Q: A phenylalanine on a loop marks one side of this site, near a leucine-bearing strand and helices dotted with aspartates. The target is a heme NO-binding protein from Alphaproteobacteria.

Target sequence: MHGLINRAIQNFLRDTYGGSLWVGVVRHAALDFDTFEPMLSYDPALTDRVIGAATALLSRPRETLLEDLGTYLVSHPNVEALRRLLRFGGIGFADFLHSLEELPGRGRLAVPDLDLPALDLSETGPDSFCLRCRSVLPGAGHVMVGLLRAMADDYGALVLLDHEGEEDGAEIIAIRLLARDFAEGRRFDLALARGA

Starting minibinder, 82 residues: SNRRRKLTEEEFEEGRRFFRSLAREPREYDSPALVEFARAYERLLEAKWAAGEATPEEVKAAFAQGRTFAFRALVLPGRIRR

Modelled complex:
């Protein structure tokens, strides 16, 4: 697991739940260190222990915590680089969905060895999509659900997102557009979040 | 799956009351985006109910999006803890 991914999880937990929670996670996960180094590579089992410790200490379901992580990744100023990768040129949420397969390639231009999920989007109907998510992180599909829901909010779209489990090592997310532009579109950006 | 079953009147009224209350009585730190979403969803829910097309999945989707707005507006800036 790339240290940038583990640092993003560390920052999410600290920024959302506070430094005392992070100290508790370090102890509960039995880490020999208190900070992930962005330039190191770590055993994926450490990442699972960190998430497991957080779920236990917070009394939150793993799936919910991972959805909140996905929302954090497109909302918090500390992850500006990822937000820029998710920046879209399209008018609507559907245009954003069609851009998803290009995002891992863009990420690797910035960080060549970054373990980004492989994403495959297919259309299953006029307002229906299937996103296949393949990652070394178990539950990365739930991270994508949180991310997609936050992006839908930015576009003024109403979406139904269902995590349909795993098939052939890929997590399956069913996406249905219930309303494309039911509200005035709103970009969540760094300047707005920082200025508030 | 049960995604295509229709709302009961009780489920419709619960959903309508929830989003109406968000739009009428926003907390001090509620974002304008959350209020706008709540207003827009109430209109959508009423239209789908009148057409006999409203489903429990659509109400759950709207609650999940409302929760996401509240998380981004209140929890991530550190204004309240979850």
């Amino acid at each position: 697991m790339h240290g940038l991914i583990n640092r993003a999880i560390q920052n999410f937990l600290r920024d959302t739940y506070g430094g005392s929670l992070w100290v508790g996670v370090v102890r509960h996960a039995a880490l020999d260190f208190d900070t992930f180094e962005p330039m190191l590579s770590y055993d994926p089992a450490l990442t699972d222990r960190v998430i497991g410790a957080a779920t236990a200490l917070l009394s939150r379901p793993r799936e919910t915590l991972l959805e909140d992580l996905g929302t954090y990744l497109v909302s918090h100023p500390n992850v500006e680089a990822l937000r820029r990768l998710l920046r879209f040129g399209g008018i609507g949420f559907a245009d954003f969905l069609h851009s998803l397969e290009e995002l891992p390639g863009r990420g690797r231009l910035a960080v060549p060895d970054l373990d980004l999920p492989a994403l495959d989007l297919s259309e299953t109907g006029p307002d229906s999509f299937c996103l296949r998510c393949r990652s070394v992180l178990p539950g990365a599909g739930h991270v994508m659900v949180g991310l997609l829901r936050a992006m839908a909010d930015d576009y003024g779209a109403l979406v139904l997102l269902d995590h349909e489990g795993e098939e052939d090592g890929a997590e399956i997310i069913a996406i249905r557009l219930l309303a494309r532009d039911f509200a005035e579109g709103r970009r969540f950006d760094l300047a707005l979040a920082r200025g508030a | 799956s049960n995604r295509r079953r229709k709302l009961t009147e009780e489920e419709f009224e619960e959903g309508r009351r929830f989003f109406r209350s968000l739009a009428r009585e926003p907390r001090e730190y509620d974002s304008p985006a959350l209020v706008e979403f709540a207003r827009a969803y109430e209109r959508l829910l009423e239209a789908k109910w009148a057409a006999g097309e409203a489903t429990p999945e659509e109400v759950k989707a709207a609650f999940a999006q409302g929760r996401t707005f509240a998380f981004r507006a209140l929890v991530l800036p550190g204004r309240i803890r979850r």

How do the two meet?

A: The binder's second helix lies by that phenylalanine, the target's Phe182, while its third runs from the target's Leu160 past Asp153 to Thr71. All structures and effects described here come from computation, not from experiment.

Q: Each round mutates the baseline, the best binder so far. Phe37, in helix 2, has no stable target contact. What's the effect of Phe37Leu on binding?

A: Negative, as predicted. Leucine makes no lasting contact either, but the binder shifts, parting its Tyr41 from the target's Leu158 and its Phe69 from the target's Asp153. The ring may help position the helices.

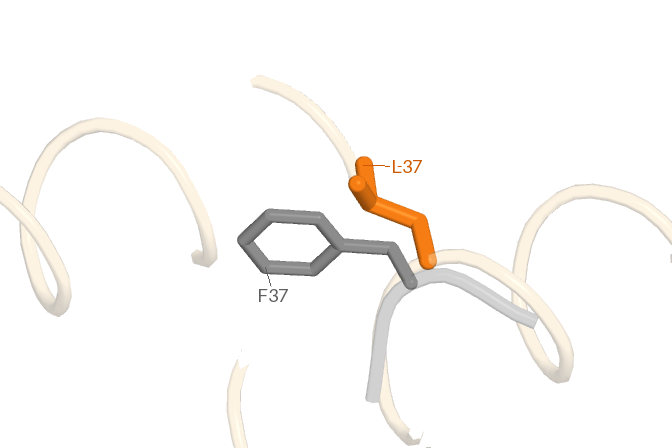
Phe37Leu, with the old binder laid onto the new pose, the old side chain gray and the new orange; target residues, blue elsewhere, are too distant to draw. In every panel, a dashed line is a polar contact in that particular model; the discussion ignores those that don't recur across predictions.

Q: In helix 3, Glu58 rests on the target's Leu178, and Lys60 has no regular partner. Does Glu58Ile/Lys60Glu show enhanced affinity over the baseline?

A: Yes, predicted affinity is greatly enhanced, and both mutations carry forward. Ile58 grazes the target's Leu158 and Leu178, while Glu60 lies against its Leu160 despite the like charge of nearby Asp162. Removing a carboxylate from beside leucines may help, but neither mutation can be credited alone.

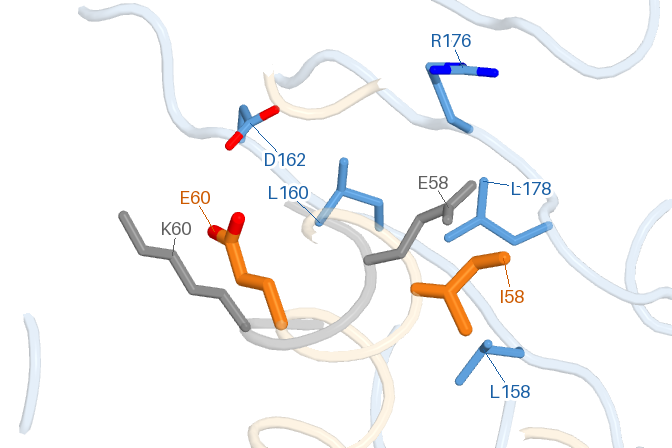
Glu58Ile/Lys60Glu with the target's Leu158, Leu160, Asp162, Arg176 and Leu178.

Q: Glu36 now lacks a stable contact. Arg72 touches the target's Thr71, hydrogen-bonds to its Ser75 and Ala150 backbone, and forms a salt bridge with its Asp154. Would Glu36Tyr/Arg72Trp be a step backward?

A: Yes, modelled binding worsens sharply. Tyr36 meets the target's Ala183 and bonds to its Glu184 backbone, while Trp72 lies on its Thr16, Thr71 and Tyr72. The binder shifts, and its Phe37 and Thr68 lose packing, perhaps to accommodate the new rings.

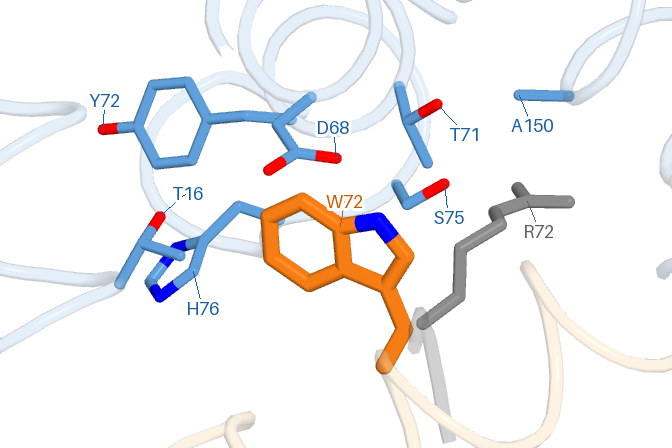
Arg72Trp with the target's Thr16, Thr71, Tyr72 and Ser75.

Q: Tyr41, in helix 2, hydrogen-bonds to the target's Asp153 and leans on its Phe182. Is the binder worse after Tyr41Leu?

A: No, it is predicted to bind better and becomes the baseline. Leu41 stays on the target's Phe182, Phe37 joins it there, and the binder's Phe69 gains a backbone hydrogen bond to the target's Asp153. A smaller nonpolar side chain may let its neighbours settle closer.

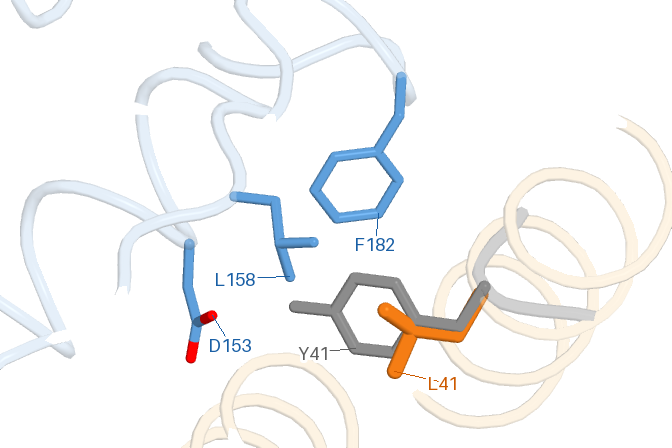
Tyr41Leu with the target's Asp153, Leu158 and Phe182.

Q: Arg3, in a loop, forms a salt bridge with the target's Asp162, and Ala64, in helix 3, touches its Arg149. What's the effect of Arg3Val/Ala64Ser?

A: Negative, by the prediction. Val3 finds no lasting partner, while Ser64 stays against the target's Arg149. The lost charge pair could be responsible, as could serine's weaker preference for helices.

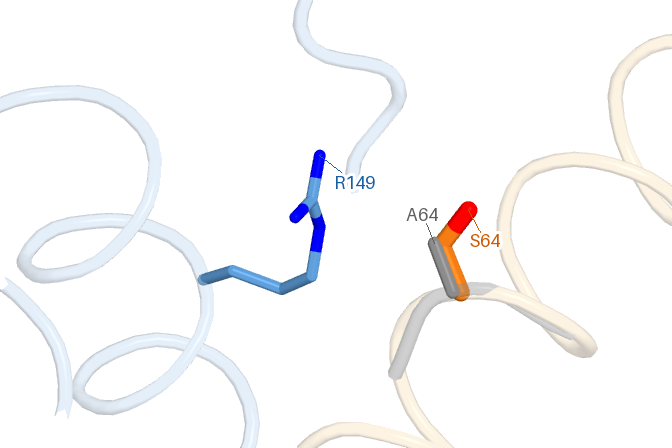
Ala64Ser beside the target's Arg149.

Q: Arg72 still reaches the target's Thr71, Ser75, Ala150 and Asp154. Does Arg72Trp alone enhance affinity?

A: No, computed affinity is diminished. Trp72 only rests on the target's Ser75, and the binder's Leu76 leaves the target's Tyr72. A bulky, largely nonpolar ring probably fits this polar spot poorly.

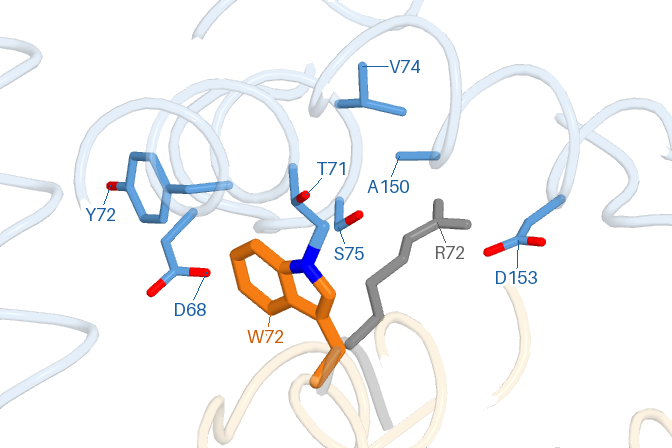
Arg72Trp with the target's Thr71, Tyr72, Ser75 and Ala150.

Q: Take that same arginine along with Ile80, a loop residue without a stable target contact. Would Arg72Leu/Ile80Val be a step backward?

A: Yes, a large one in the predictions. Leu72 touches the target's Thr71 and Ser75 without polar bonds, and Val80 stays unengaged. The binder moves, its Leu76 trades the target's Tyr72 for Ser75, and its Phe69 loses the backbone bond. A greasy residue at 72 is a plausible cause, though Val80 may contribute.

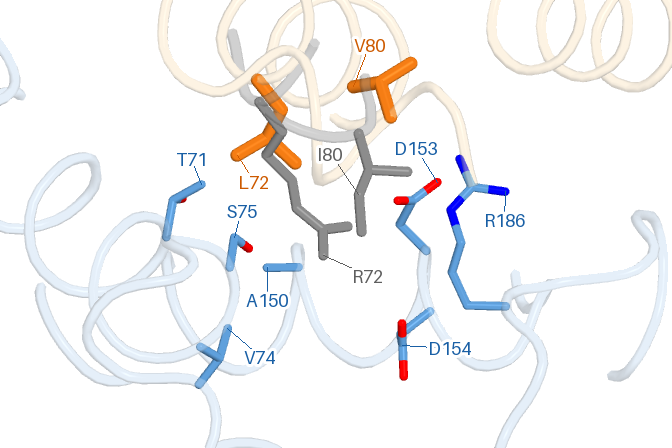
Arg72Leu/Ile80Val with the target's Thr71, Ser75, Asp153 and Asp154.

Q: In helix 3, Glu57 touches the target's Leu160 and pairs with its Arg176. Gln65 nestles among the target's Arg149, Asp153 and Leu158, hydrogen-bonding to Asp153 and the backbone of Ala157 and Val159. Is the binder worse after Glu57Tyr/Gln65Leu?

A: Yes, it is expected to bind far worse. No reliable placement emerges, so the new contacts are unknown. Leucine cannot make glutamine's hydrogen bonds and tyrosine cannot make the salt bridge, and either loss could matter.

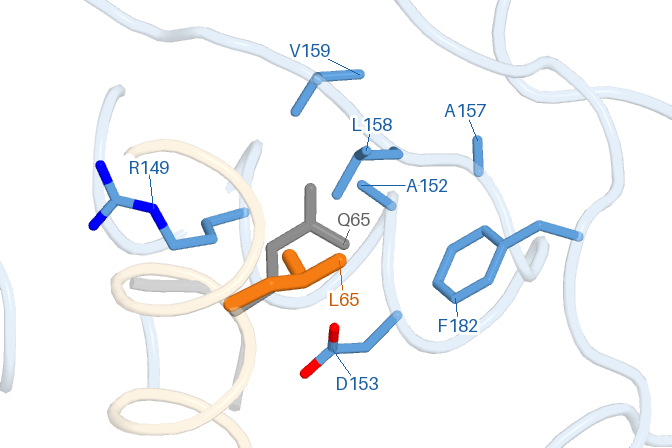
Gln65Leu with the target's Arg149, Asp153, Ala157, Leu158 and Val159.

Q: What's the effect of Arg72Ser, replacing the arginine that bonds to the target's Ser75, Ala150 and Asp154?

A: Neutral, as modelled, so the baseline stays. Ser72 only brushes the target's Thr71 and Ser75. Elsewhere, Glu57 gains contact with the target's Leu178, and Leu76 a backbone hydrogen bond to its His76. Arginine's bonds appear dispensable when the replacement is small and polar, perhaps because other contacts compensate.

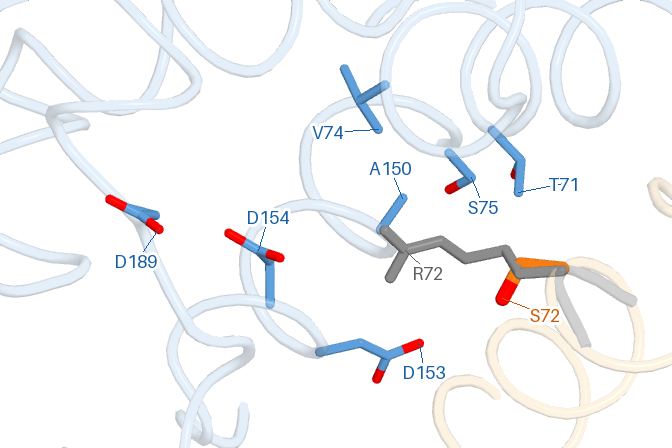
Arg72Ser with the target's Thr71, Ser75, Ala150 and Asp154.

Q: Val59 and Phe63, in helix 3, have no consistent target contacts. Does Val59Leu/Phe63Arg show enhanced affinity?

A: Yes, predicted affinity is enhanced, and the pair joins the baseline. Neither new residue holds on to the target, so the contacts don't explain the gain.

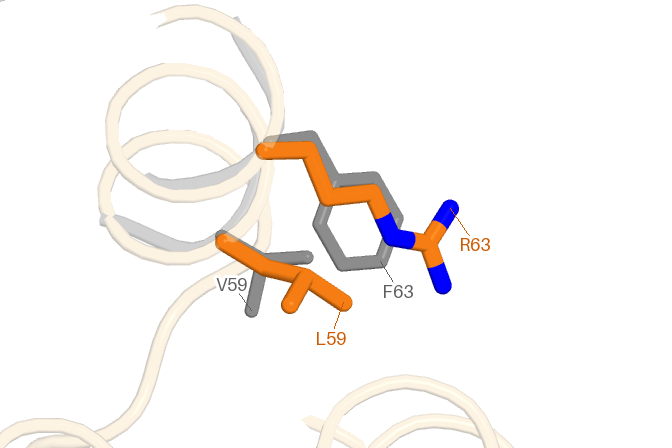
Val59Leu/Phe63Arg, with no target residue near enough to draw.

Q: Ala33, in helix 2, grazes the target's Arg186, and Ala64 sits against its Arg149. Would Ala33Glu/Ala64Arg be a step backward?

A: No, the prediction is more like standing still, and neither is kept. Glu33 still only skims the target's Arg186. Arg64 keeps the contact with its Arg149 but brings like charges together, and the binder's Glu60 and Leu76 each lose some packing. Arginine's flexibility may soften the repulsion.

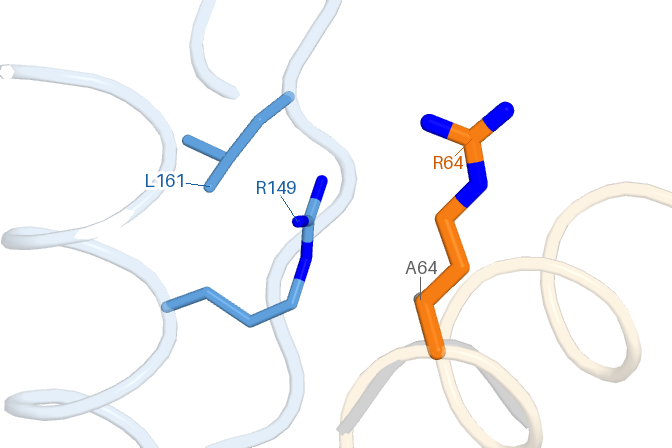
Ala64Arg with the target's Arg149 and Leu161.

Q: The loop residue Arg4 lies near the target's like-charged Arg176, and Leu41 rests on its Phe182. Is the binder worse after Arg4Leu/Leu41Glu?

A: Yes, its computed binding is much worse. Leu4 scarcely reaches the target's Arg176, Glu41 remains against its Phe182, and Glu57 slips from its Leu160 to Leu178. A carboxylate in the nonpolar cluster at 41 is the likely cost, though the two mutations aren't separated.

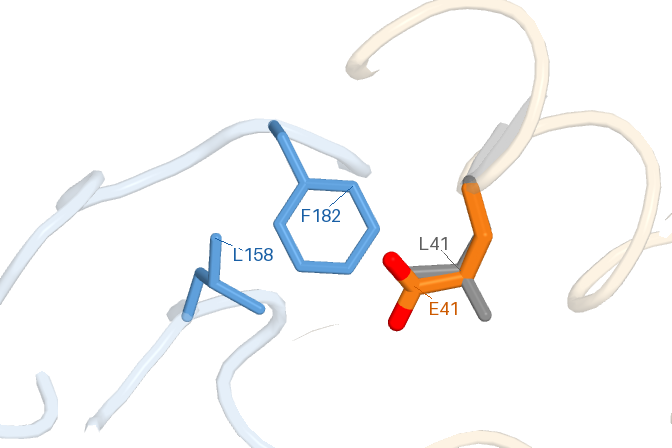
Leu41Glu with the target's Leu158 and Phe182.

Q: Gln65 bonds to the target's Asp153, Ala157 and Val159, and Arg72 to its Ser75, Ala150 and Asp154. What's the effect of Gln65Ile/Arg72Tyr?

A: Strongly negative in the predictions, with no trustworthy arrangement of the complex. Isoleucine has no amide to bond with, and tyrosine puts a ring at 72, so both may contribute.

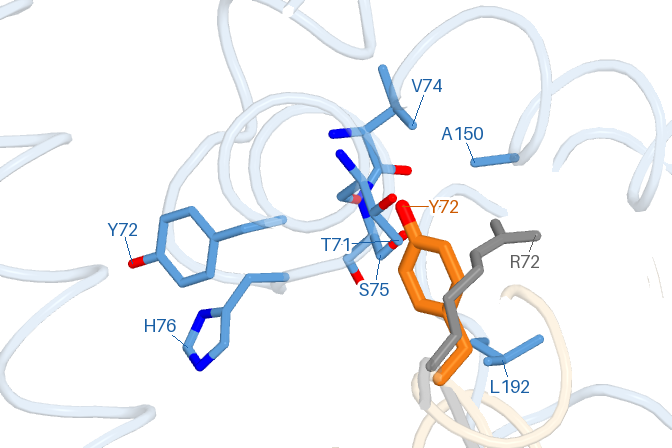
Arg72Tyr, laid onto the earlier design's pose, with the target's Thr71, Tyr72, Ser75 and Ala150.

Q: Does Arg72Lys, at that same spot by the target's Ser75 and Asp154, enhance affinity?

A: No, modelled affinity is comparable, and arginine stays. Lys72 keeps the packing and the bond to the target's Ala150 backbone, drops the Ser75 hydrogen bond, and forms salt bridges with its Asp153 and Asp154. Another flexible cation seems a fair substitute beside these acids.

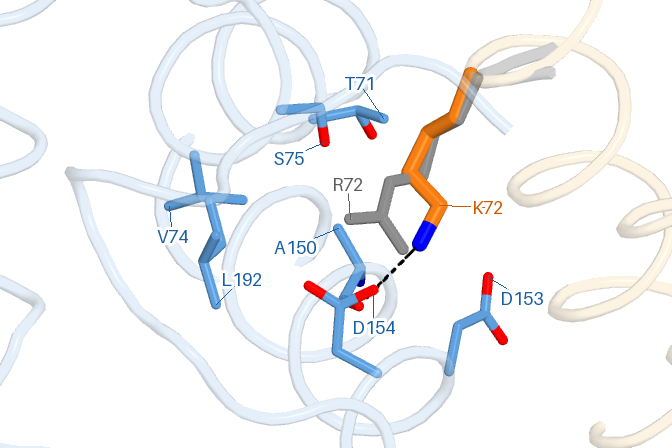
Arg72Lys with the target's Ser75, Ala150, Asp153 and Asp154.

Q: Ala73, in helix 3, has no regular target partner. Would Ala73Glu be a step backward?

A: No, predicted binding holds about level, and the baseline is unchanged. Glu73 gains a salt bridge with the target's Arg186, but that arginine is now also near the binder's Arg72. Attraction and repulsion may cancel.

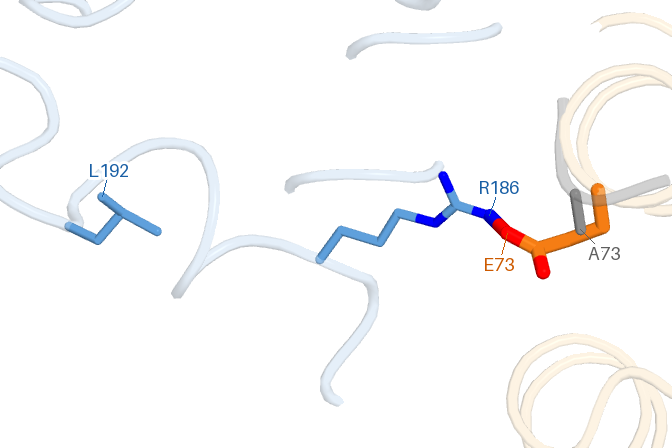
Ala73Glu with the target's Arg186 and Leu192.

Q: Glu36, in helix 2, makes no lasting contact in this baseline. Is the binder worse after Glu36Asp?

A: No, it is expected to bind about the same, and glutamate stays. Asp36 just brushes the target's Arg186, and the binder's Leu76 leaves the target's Thr71. Shortening a peripheral acid probably changes little.

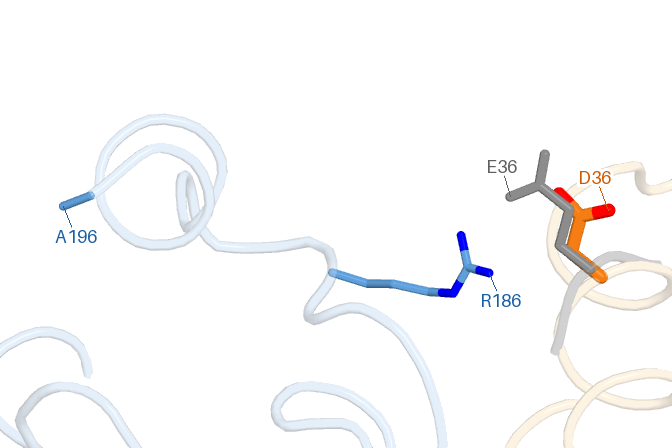
Glu36Asp with the target's Arg186 and Ala196.

Q: Lys48, also in helix 2, lightly touches the target's Leu178. What's the effect of Lys48Trp?

A: Strongly negative, as computed. The binder has no dependable placement, so contacts can't say why. The large ring might crowd the interface or disturb the binder's own helices.

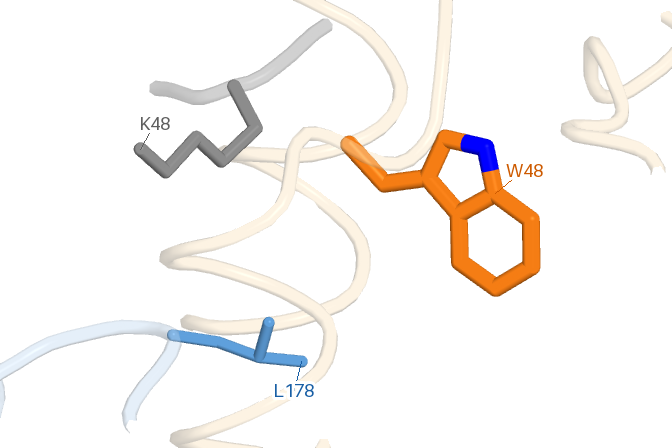
Lys48Trp, laid onto the earlier design's pose, beside the target's Leu178.

Q: Which design ranks highest overall?

A: The one carrying Tyr41Leu/Glu58Ile/Val59Leu/Lys60Glu/Phe63Arg. It is predicted to bind far better than the start, and its interface is modelled with confidence.

Its sequence: SNRRRKLTEEEFEEGRRFFRSLAREPREYDSPALVEFARALERLLEAKWAAGEATPEILEAARAQGRTFAFRALVLPGRIRR

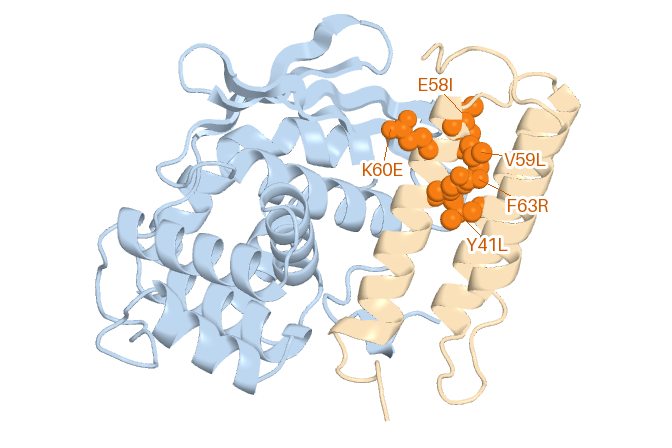
The whole final complex, with the target pale blue, the binder pale orange and side chains that differ from the start as orange spheres.

Q: What does this target want from a binder?

A: The predictions favor nonpolar side chains around the target's Phe182, supplied by the binder's Phe37, Ala40, Leu41 and Leu44. Phenylalanine beats leucine at 37, while leucine beats tyrosine at 41. Along the target's Leu158, Leu160 and Leu178, they favor the binder's Ile58 and Glu60 as a pair, with Glu57 reaching the target's Arg176. The binder's Leu59 and Arg63 are also favored together, without stable target contact.

At the centre, they favor keeping the binder's Gln65, whose amide bonds to the target's Asp153 and nearby backbone, although it is only ever replaced alongside another residue. The binder's Thr68, Phe69, Phe71 and Leu76 extend the packing across the target's helices. Position 72 suits a flexible cation or a small polar residue, with arginine, lysine and serine about equal.

The predictions disfavor tryptophan at binder positions 48 and 72. Paired mutations also warn, less directly, against leucine or tyrosine at 72, an acid at 41, a nonpolar residue at 65, and giving up the salt bridges of Arg3 and Glu57.